Designing a nanobody against an S4 domain-containing protein

An isoleucine sits in a lysine-rich loop of our target, an S4 domain-containing protein from Bacilli. Nearby lie the end of a helix and a short strand. The binder is a nanobody with three binding loops, CDR1, CDR2 and CDR3. Every structure and binding effect here is computed and would need confirming by experiment.

The target sequence: MAQLERLQKRIAQAGVASRRKAEEMIVNGQVKVNGKIITKLGKKVSSDDIVYVDNKKINEEIFEYYLLNKPA

The starting nanobody: QVQLQESGGGLVAAGGSLRLSCAASGNISSFLALGWYRQAPGKERELVASIFRKGVTYYADSVKGRFTISRDNAKNTVYLAMASLKPEDTAVYYCAARRRGPGEEIDPNSVEQDYWGQGTQVTVSS

Folding the sequences together gives this model.
């Protein structure tokens, strides 16, 4: 069986947003999974699923990207 | 009972710019998404750009960097700013809206919309 977790938990664990904020992002159409916009809470994902938030792919390890440069 | 009316189409030279407007008879802030679609002669209708309730946008690859979708809630209007126009952009452009639905998944390229405008012709001459 593939390990599944709630989409909002995956988003929060990636450091994108708090769990509560991730739920808001989902219902407002900001989240894609495998090319589909997911708007219902309760969607579960596995490690094989590709998740985007605000058109930015959630990567497992993107520390360098966050450390480079942030707009003021 | 939402009505969508496009305007701003016309003839424009390649490399030119054009701004389409879509006036809605209802409160556009209540829709999950608003968007622009186009259909060229002999082709299927395709997504151009969509804007969701919190401002996230989705664009077809063919228009990224050239087209910008925006909205003005006070005027109940959605816009498509088109720049660097190409003859391939020639089509009838449709405004469309999606209500919050019961579905779990939305294909960003889907033409399944709850409301459609009548369309406005954009013709780009070479």
């Amino acid at each position: 069986m593939a390990q599944l977790e709630r989409l909002q938990k995956r988003i929060a664990q990636a450091g994108v947003a708090s769990r509560r904020k991730a739920e808001e992002m989902i219902v407002n159409g900001q989240v894609k999974v495998n090319g589909k916009i997911i708007t219902k809470l309760g969607k579960k994902v596995s490690s094989d699923d590709i998740v985007y938030v605000d058109n930015k792919k959630i990567n497992e390890e993107i520390f360098e990207y966050y450390l480079l440069n942030k707009p003021a | 009972q939402v009505q969508l009316q496009e305007s701003g189409g016309g003839l424009v030279a390649a490399g030119g710019s054009l701004r389409l407007s879509c006036a809605a008879s209802g409160n556009i802030s209540s829709f999950l998404a608003l968007g622009w679609y186009r259909q060229a002669p002999g082709k299927e209708r395709e997504l151009v750009a969509s804007i969701f309730r919190k401002g996230v946008t989705y664009y077809a690859d063919s228009v990224k960097g050239r087209f910008t979708i925006s909205r003005d809630n006070a005027k109940n209007t959605v816009y498509l700013a088109m720049a660097s126009l190409k003859p391939e952009d020639t089509a009838v452009y449709y405004c469309a809206a999606r209500r919050r639905g019961p579905g779990e998944e939305i294909d960003p390229n889907s033409v399944e919309q709850d409301y459609w405008g009548q369309g406005t012709q954009v013709t780009v001459s070479s």

Numbering is sequential along each chain, with no antibody scheme. Changes are always in the binder, and each round is compared with the best so far, the working design. The starting nanobody has no reliable predicted pose.

Would you estimate that Lys54 to Gly with Val111 to Ile improves, impairs or maintains binding? It likely improves it greatly. A pose emerges in which Gly54, in CDR2, hydrogen-bonds backbone to backbone with the target's Asn28, while Ile111, in CDR3, makes no lasting contact. Losing a side chain may let CDR2 approach the helix end, though neither change is tested alone. Both enter the working design.

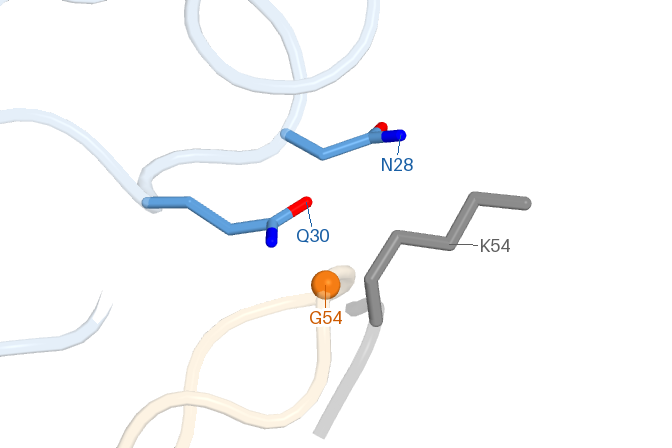
Lys54 to Gly near the target's Asn28 and Gln30, with old side chains gray, new ones orange and target residues blue. These views use one predicted model apiece and draw its polar contacts as dashes; a bond that most other predictions lack is treated as absent in the text.

If Gly54 to Asp and Glu105 to Asp were the only differences, would binding stay the same? No, it is predicted to fall sharply, and no dependable pose remains. Before, CDR3's Glu105 lay against the target's Lys36 and Ile38 and formed a salt bridge with Lys43. Aspartate keeps that charge with less reach, while a side chain at 54 may crowd the backbone bond.

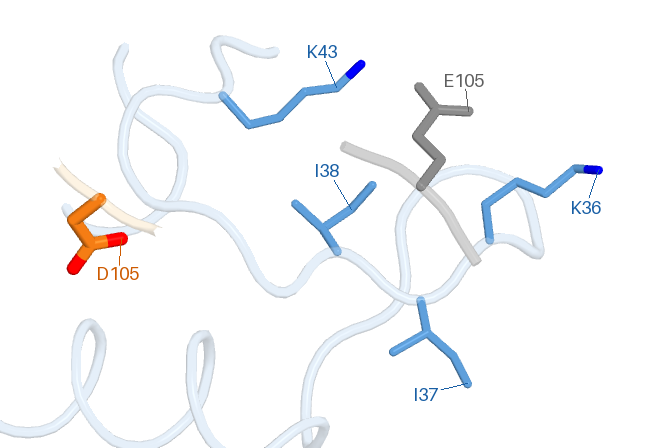
Glu105 to Asp, overlaid on the earlier pose, near the target's Lys36, Ile37, Ile38 and Lys43.

With Leu32 to Phe, Phe52 to Tyr and Glu105 to Met, would the complex be more or less stable? Much less stable, in the model, with no settled pose. CDR1's Leu32 had rested on the target's Thr39, and CDR2's Phe52 on Gly29 and Ile37. Both grow, and methionine cannot form the salt bridge with Lys43, so any of the three could be responsible.

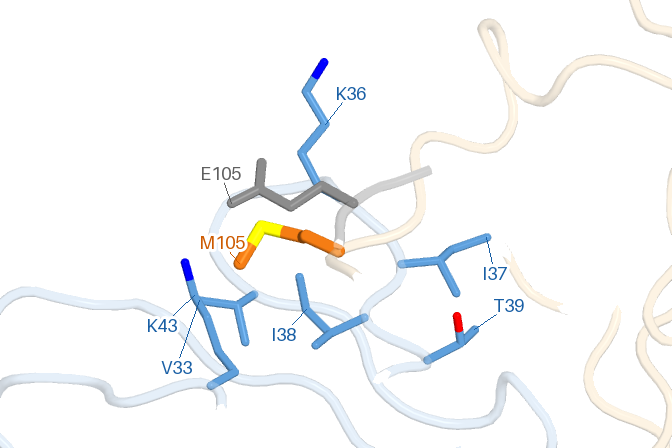
Glu105 to Met, overlaid on the earlier pose, near the target's Lys36, Ile38 and Lys43.

Is the variant with Pro102 to Tyr, Gly103 to Asn and Glu104 to Asp a weaker or stronger partner? Stronger, the prediction says. In CDR3, Pro102 had no stable contact, whereas the backbone of Tyr102 hydrogen-bonds to the target's Lys40. Positions 103 and 104 still only graze the target. Replacing proline and glycine may reshape the loop, and all three changes are carried forward.

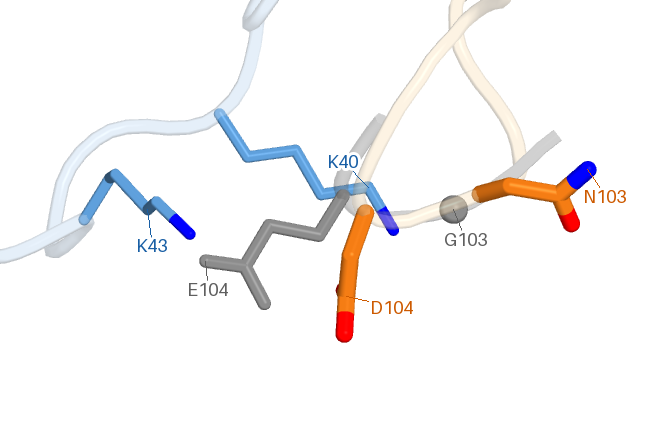
Glu104 to Asp and Gly103 to Asn near the target's Lys40 and Lys43.

If you tried Gly54 to Arg and Pro108 to Leu, what would you anticipate? A steep decline in predicted binding. The pose becomes uncertain, where before Gly54 bonded to the target's Asn28 and CDR3's Pro108 sat against Ile37. Arginine may not fit, and leucine gives up proline's rigidity.

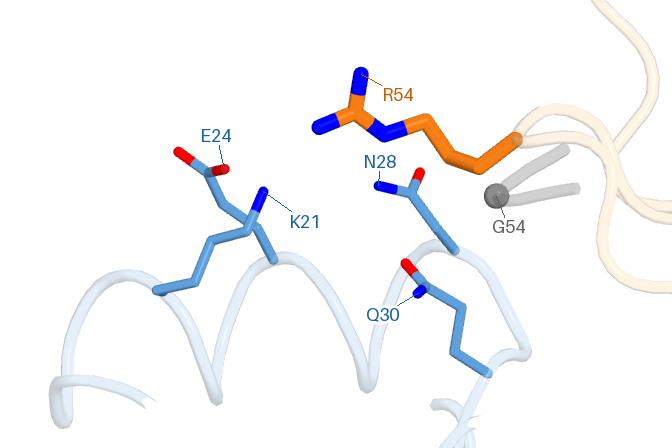
Gly54 to Arg near the target's Lys21, Glu24, Asn28 and Gln30.

Are Arg100 to Leu and Gly101 to Ser good or bad news for binding? Bad news, as computed. Position 100 in CDR3 has no steady contact either way, while Ser101 and Asp104 gain hydrogen bonds to the target's Thr39. But Arg53 loses its bond to the target's Val27, and Lys36 loses both its packing with Glu105 and its salt bridge with Asp107. The losses seem to outweigh the gains.

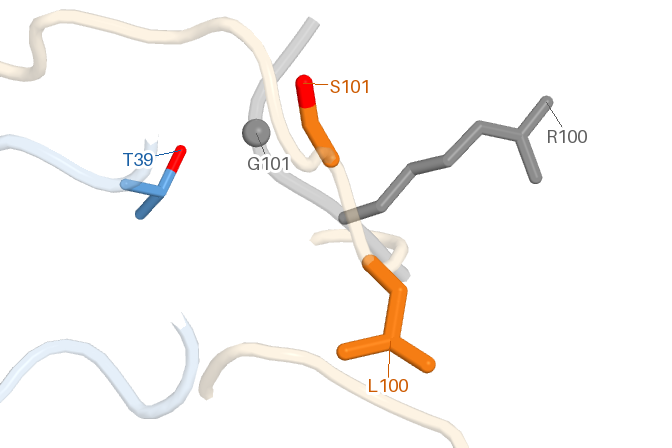
Gly101 to Ser and Arg100 to Leu near the target's Thr39.

Does Arg53 to His with Asp104 to Trp improve, impair or maintain binding? It likely impairs it. CDR2's Arg53 hydrogen-bonded to the target's Asn28 and the backbone of Val27, but the shorter histidine merely leans on Asn28. New bonds from Trp104's backbone to the target's Thr39, and from Arg100 to Asn28, apparently do not compensate.

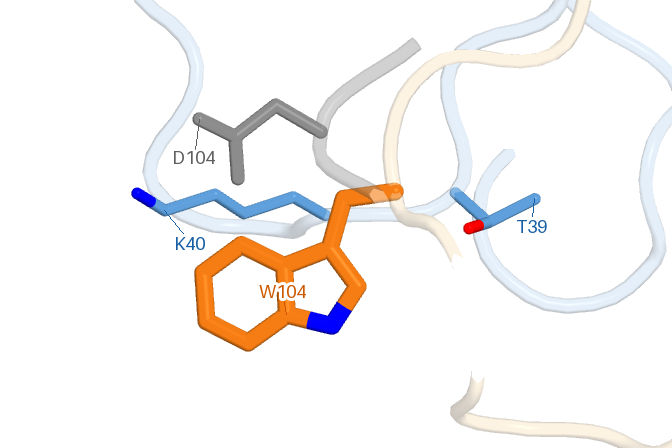
Asp104 to Trp near the target's Thr39 and Lys40.

Would binding hold steady with Arg53 to Leu and Gly101 to Asp? No, a large drop is expected. Leucine still touches the target's Asn28 but has no polar tip for arginine's hydrogen bonds. Asp101 and Asp104 bond to the target's Thr39, while Glu105's packing and Asp107's salt bridge at Lys36 disappear again.

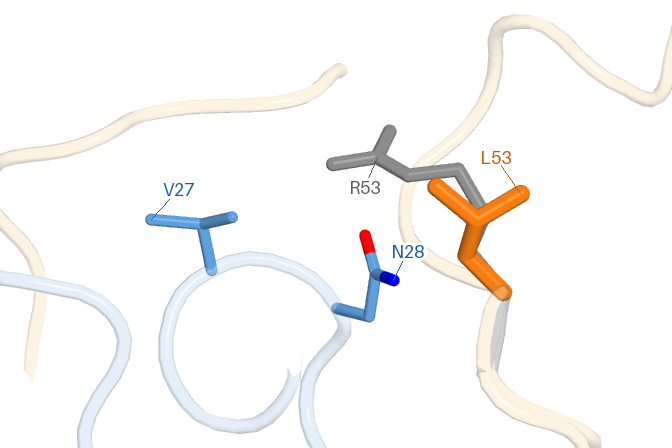
Arg53 to Leu near the target's Val27 and Asn28.

If Leu32 to Asp and Gly54 to Tyr went in, would the complex be more or less stable? Far less stable, by prediction, with no trustworthy pose. A charge replaces the leucine that covered the target's Thr39, and a ring replaces the glycine beside Asn28. Lysine, aspartate, arginine and tyrosine at 54 all accompany an unresolved pose, suggesting little room there, though other residues always differ too.

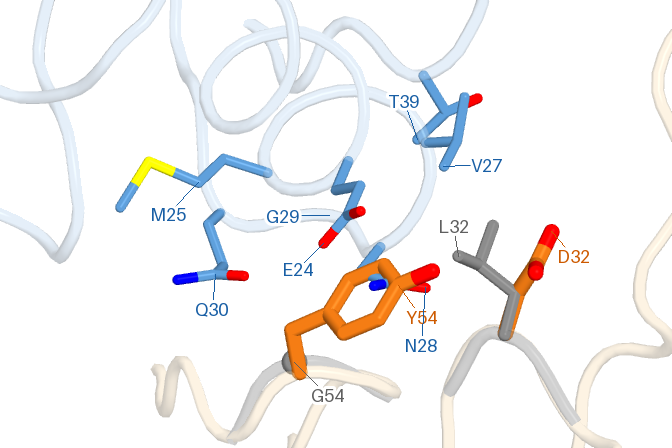
Leu32 to Asp and Gly54 to Tyr, overlaid on the earlier pose, near the target's Asn28 and Thr39.

Do Tyr58 to Trp and Ile106 to Leu make a weaker or stronger partner? Much weaker, it appears from the model, which cannot place it reliably. CDR2's Tyr58 had lain across the target's Lys32 and Ile37, and CDR3's Ile106 paired backbones with Ile37. Tryptophan may be too wide, or leucine less suited to an extended backbone.

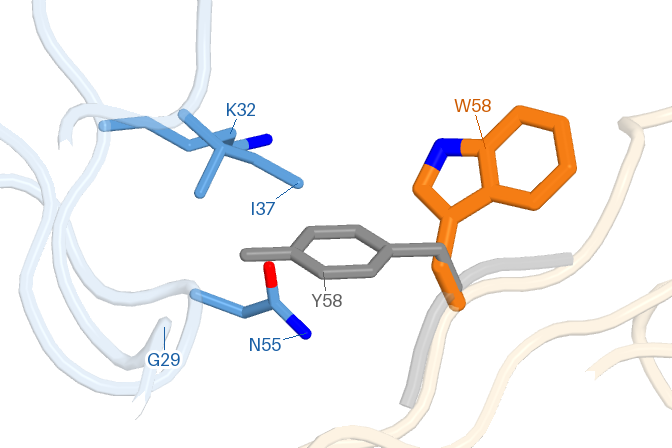
Tyr58 to Trp, overlaid on the earlier pose, near the target's Gly29, Lys32, Ile37 and Asn55.

What would you anticipate from Phe52 to Trp and Glu112 to Asp? An improvement in predicted binding. Trp52 rests on the target's Gly29 and Ile37, as phenylalanine did, and Tyr58 now also reaches the target's Asn55. Position 112 in CDR3 has no regular contact before or after. The broader ring may cover this nonpolar patch better, though its effect is not isolated. Both changes join the working design.

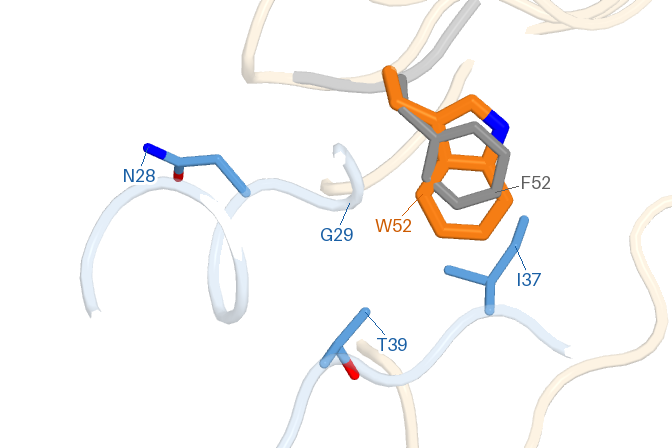
Phe52 to Trp near the target's Asn28, Gly29, Ile37 and Thr39.

What news for binding do Trp52 to Leu, Val56 to Arg and Tyr58 to Met bring? Very bad news, in the prediction, and the pose is lost. CDR2 gives up the rings that flanked the target's Ile37, and Tyr58's hydroxyl, suited to bonding with the backbone of Gly29. A long arginine also replaces the compact valine against the target's Gln30 and Asp54.

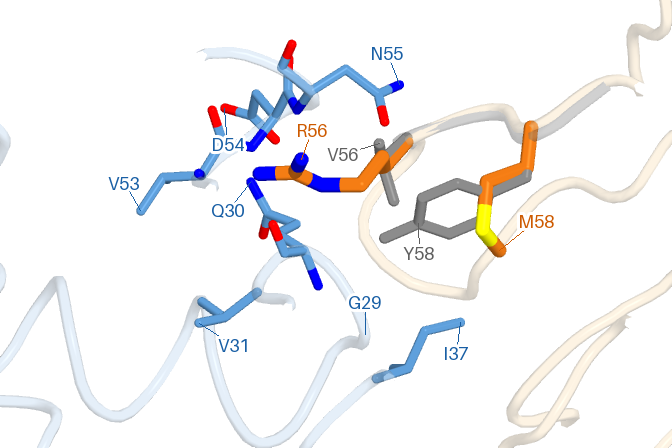
Val56 to Arg and Tyr58 to Met, overlaid on the earlier pose, near the target's Gly29, Gln30, Ile37 and Asp54.

How would you estimate the effect of Arg53 to Thr and Tyr58 to Arg? They likely impair binding severely. Thr53 still touches the target's Asn28, and Arg58 keeps the Gly29 bond and the Ile37 contact, but leaves Lys32 and Asn55. The pose shifts, taking Trp52 off the target's Gly29 and Glu105 off Lys36. A flexible cation may be a poor substitute for a ring beside a lysine.

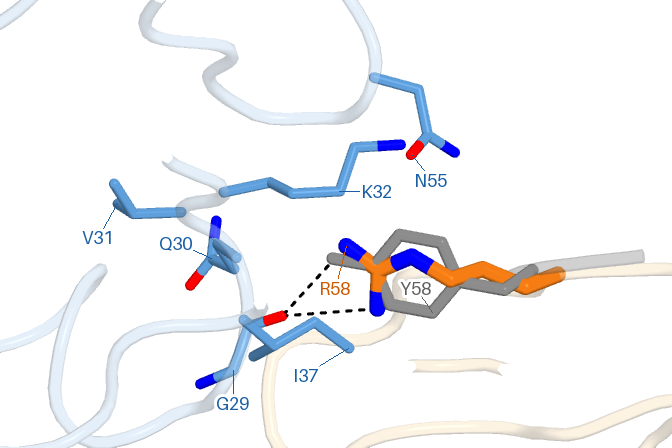
Tyr58 to Arg near the target's Gly29, Lys32, Ile37 and Asn55.

Would binding remain the same with Tyr102 to Trp, Asn103 to Ser and Asp107 to Asn? No, it is predicted to decrease. Trp102 loses the backbone bond to the target's Lys40, and Ser103 only brushes that lysine, as asparagine did. Asn107 still touches the target's Lys36 but, being neutral, forms no salt bridge. Either loss could matter.

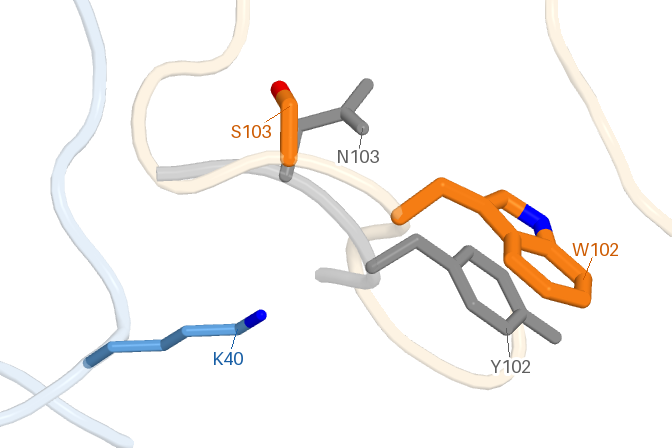
Asn103 to Ser and Tyr102 to Trp near the target's Lys40.

Would Val56 to Met, Thr57 to Arg and Asn103 to Thr make the complex more or less stable? Much less stable, as modelled. Met56 adds a contact with the target's Asn55 and Thr103 bonds to Thr39, but Arg57 loses threonine's backbone bond to Asn55. Tyr58 also leaves the target's Asn55, and Trp52 leaves Gly29. Longer side chains may unseat CDR2.

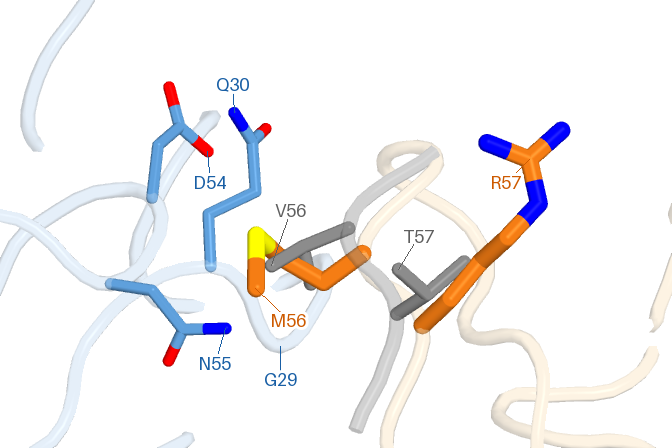
Val56 to Met and Thr57 to Arg near the target's Gly29, Gln30, Asp54 and Asn55.

Is a variant with Arg53 to Met, Ile106 to Leu and Pro108 to His weaker or stronger? Much weaker, the model suggests. Met53 stays against the target's Asn28 and Leu106 keeps the backbone pairing with Ile37, but His108 hardly reaches the isoleucine that proline pressed against. Although Arg100 and Asp104 gain contacts, Val56 parts from the target's Asp54 and Glu105 from Lys36.

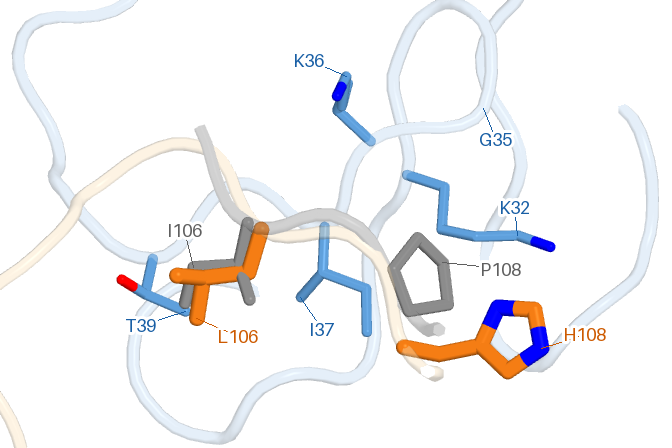
Ile106 to Leu and Pro108 to His near the target's Lys32, Lys36 and Ile37.

If you tried Thr57 to Pro and Glu105 to Asp, what would you expect? A decline in computed binding. Pro57 keeps the backbone bond to the target's Asn55, and Asp105 keeps its packing and the Lys43 salt bridge. Tyr58 slips off the target's Asn55, but Arg53 and Ile106 gain contacts, so the decline has no clear explanation. That Asp105 allows a pose here casts more suspicion on position 54 in the second round.

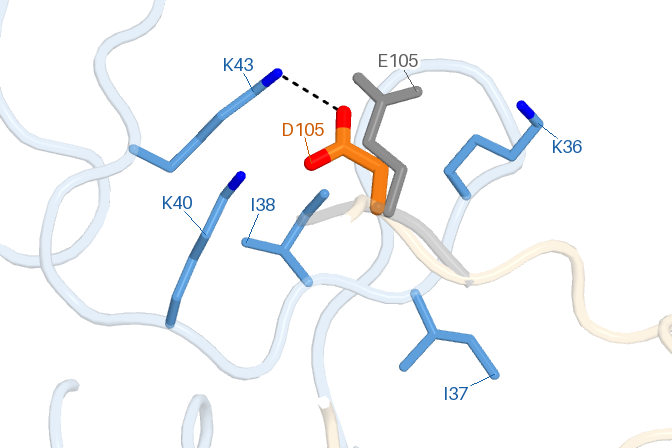
Glu105 to Asp near the target's Lys36, Ile37, Ile38, Lys40 and Lys43.

Are Arg100 to Leu, Tyr102 to Leu and Ser110 to Asp welcome or unwelcome for binding? Unwelcome, by prediction. Positions 100 and 110 in CDR3 still lack steady contacts, but Leu102 loses the backbone bond to the target's Lys40. Asp104 bonds to the target's Thr39 as Glu105 leaves Lys36, hinting that the loop has rearranged.

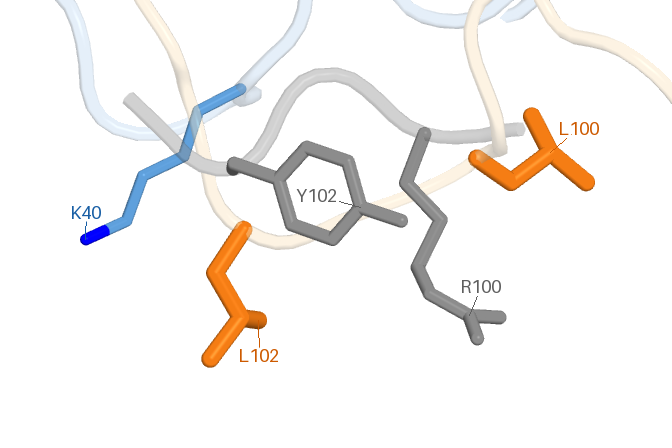
Tyr102 to Leu and Arg100 to Leu near the target's Lys40.

Does Thr57 to Ser with Pro108 to Asp improve, impair or maintain binding? It likely impairs it greatly. Ser57 keeps the backbone bond to the target's Asn55, while Asp108 stays on Ile37 and adds a salt bridge with Lys32. The contacts do not explain the drop, though losing proline's rigidity, or placing a charge against isoleucine, might.

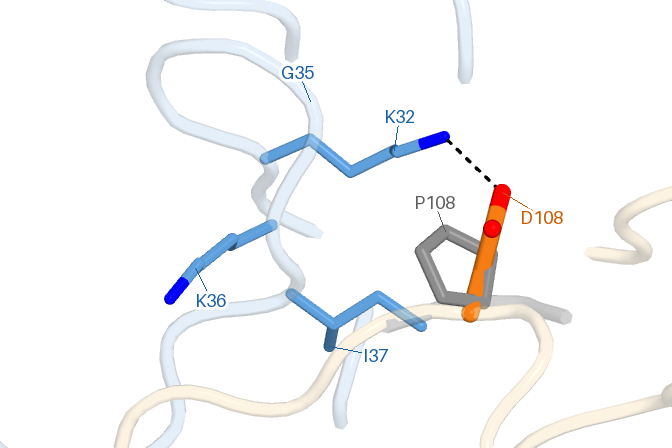
Pro108 to Asp near the target's Lys32, Gly35, Lys36 and Ile37.

The best design overall is the one from round eleven, predicted to bind far better than the start, with a confidently modelled interface. It carries Trp52, Gly54, Tyr102, Asn103, Asp104, Ile111 and Asp112.

Its sequence: QVQLQESGGGLVAAGGSLRLSCAASGNISSFLALGWYRQAPGKERELVASIWRGGVTYYADSVKGRFTISRDNAKNTVYLAMASLKPEDTAVYYCAARRRGYNDEIDPNSIDQDYWGQGTQVTVSS

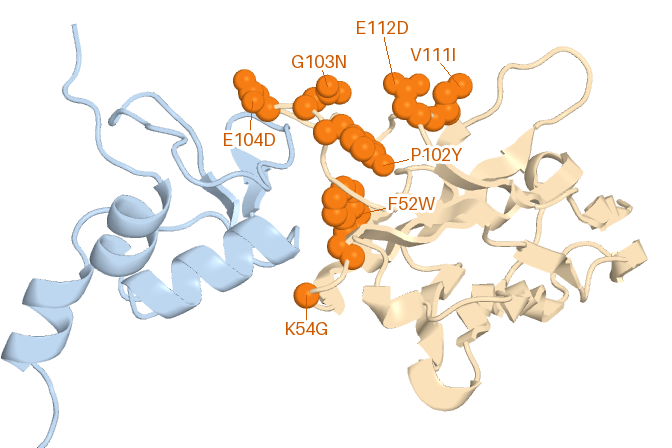
The final complex, with the target pale blue, the binder pale orange and the changed side chains as orange spheres.

What does this target want from a binder? The predictions favor surrounding its Ile37 with aromatic rings at 52 and 58, proline at 108 and a backbone pairing from Ile106. At the target's Asn28 they favor glycine at 54, arginine at 53 and leucine at 32, which also covers Thr39. Compact Val56 and Thr57 suit the target's Gln30, Asp54 and Asn55. Its lysines are best met by acids, Glu105 for Lys43 and Asp107 for Lys36, and by the backbone of Tyr102 for Lys40.

Because the changes come in groups, these preferences are inferences. The predictions argue against a side chain at 54, long residues at 56 and 57, replacing Tyr58 or Pro108, and neutralizing either acid. They also give no reason to chase hydrogen bonds to the target's Thr39, which repeatedly appear in poorer designs, often as contact with Lys36 is lost.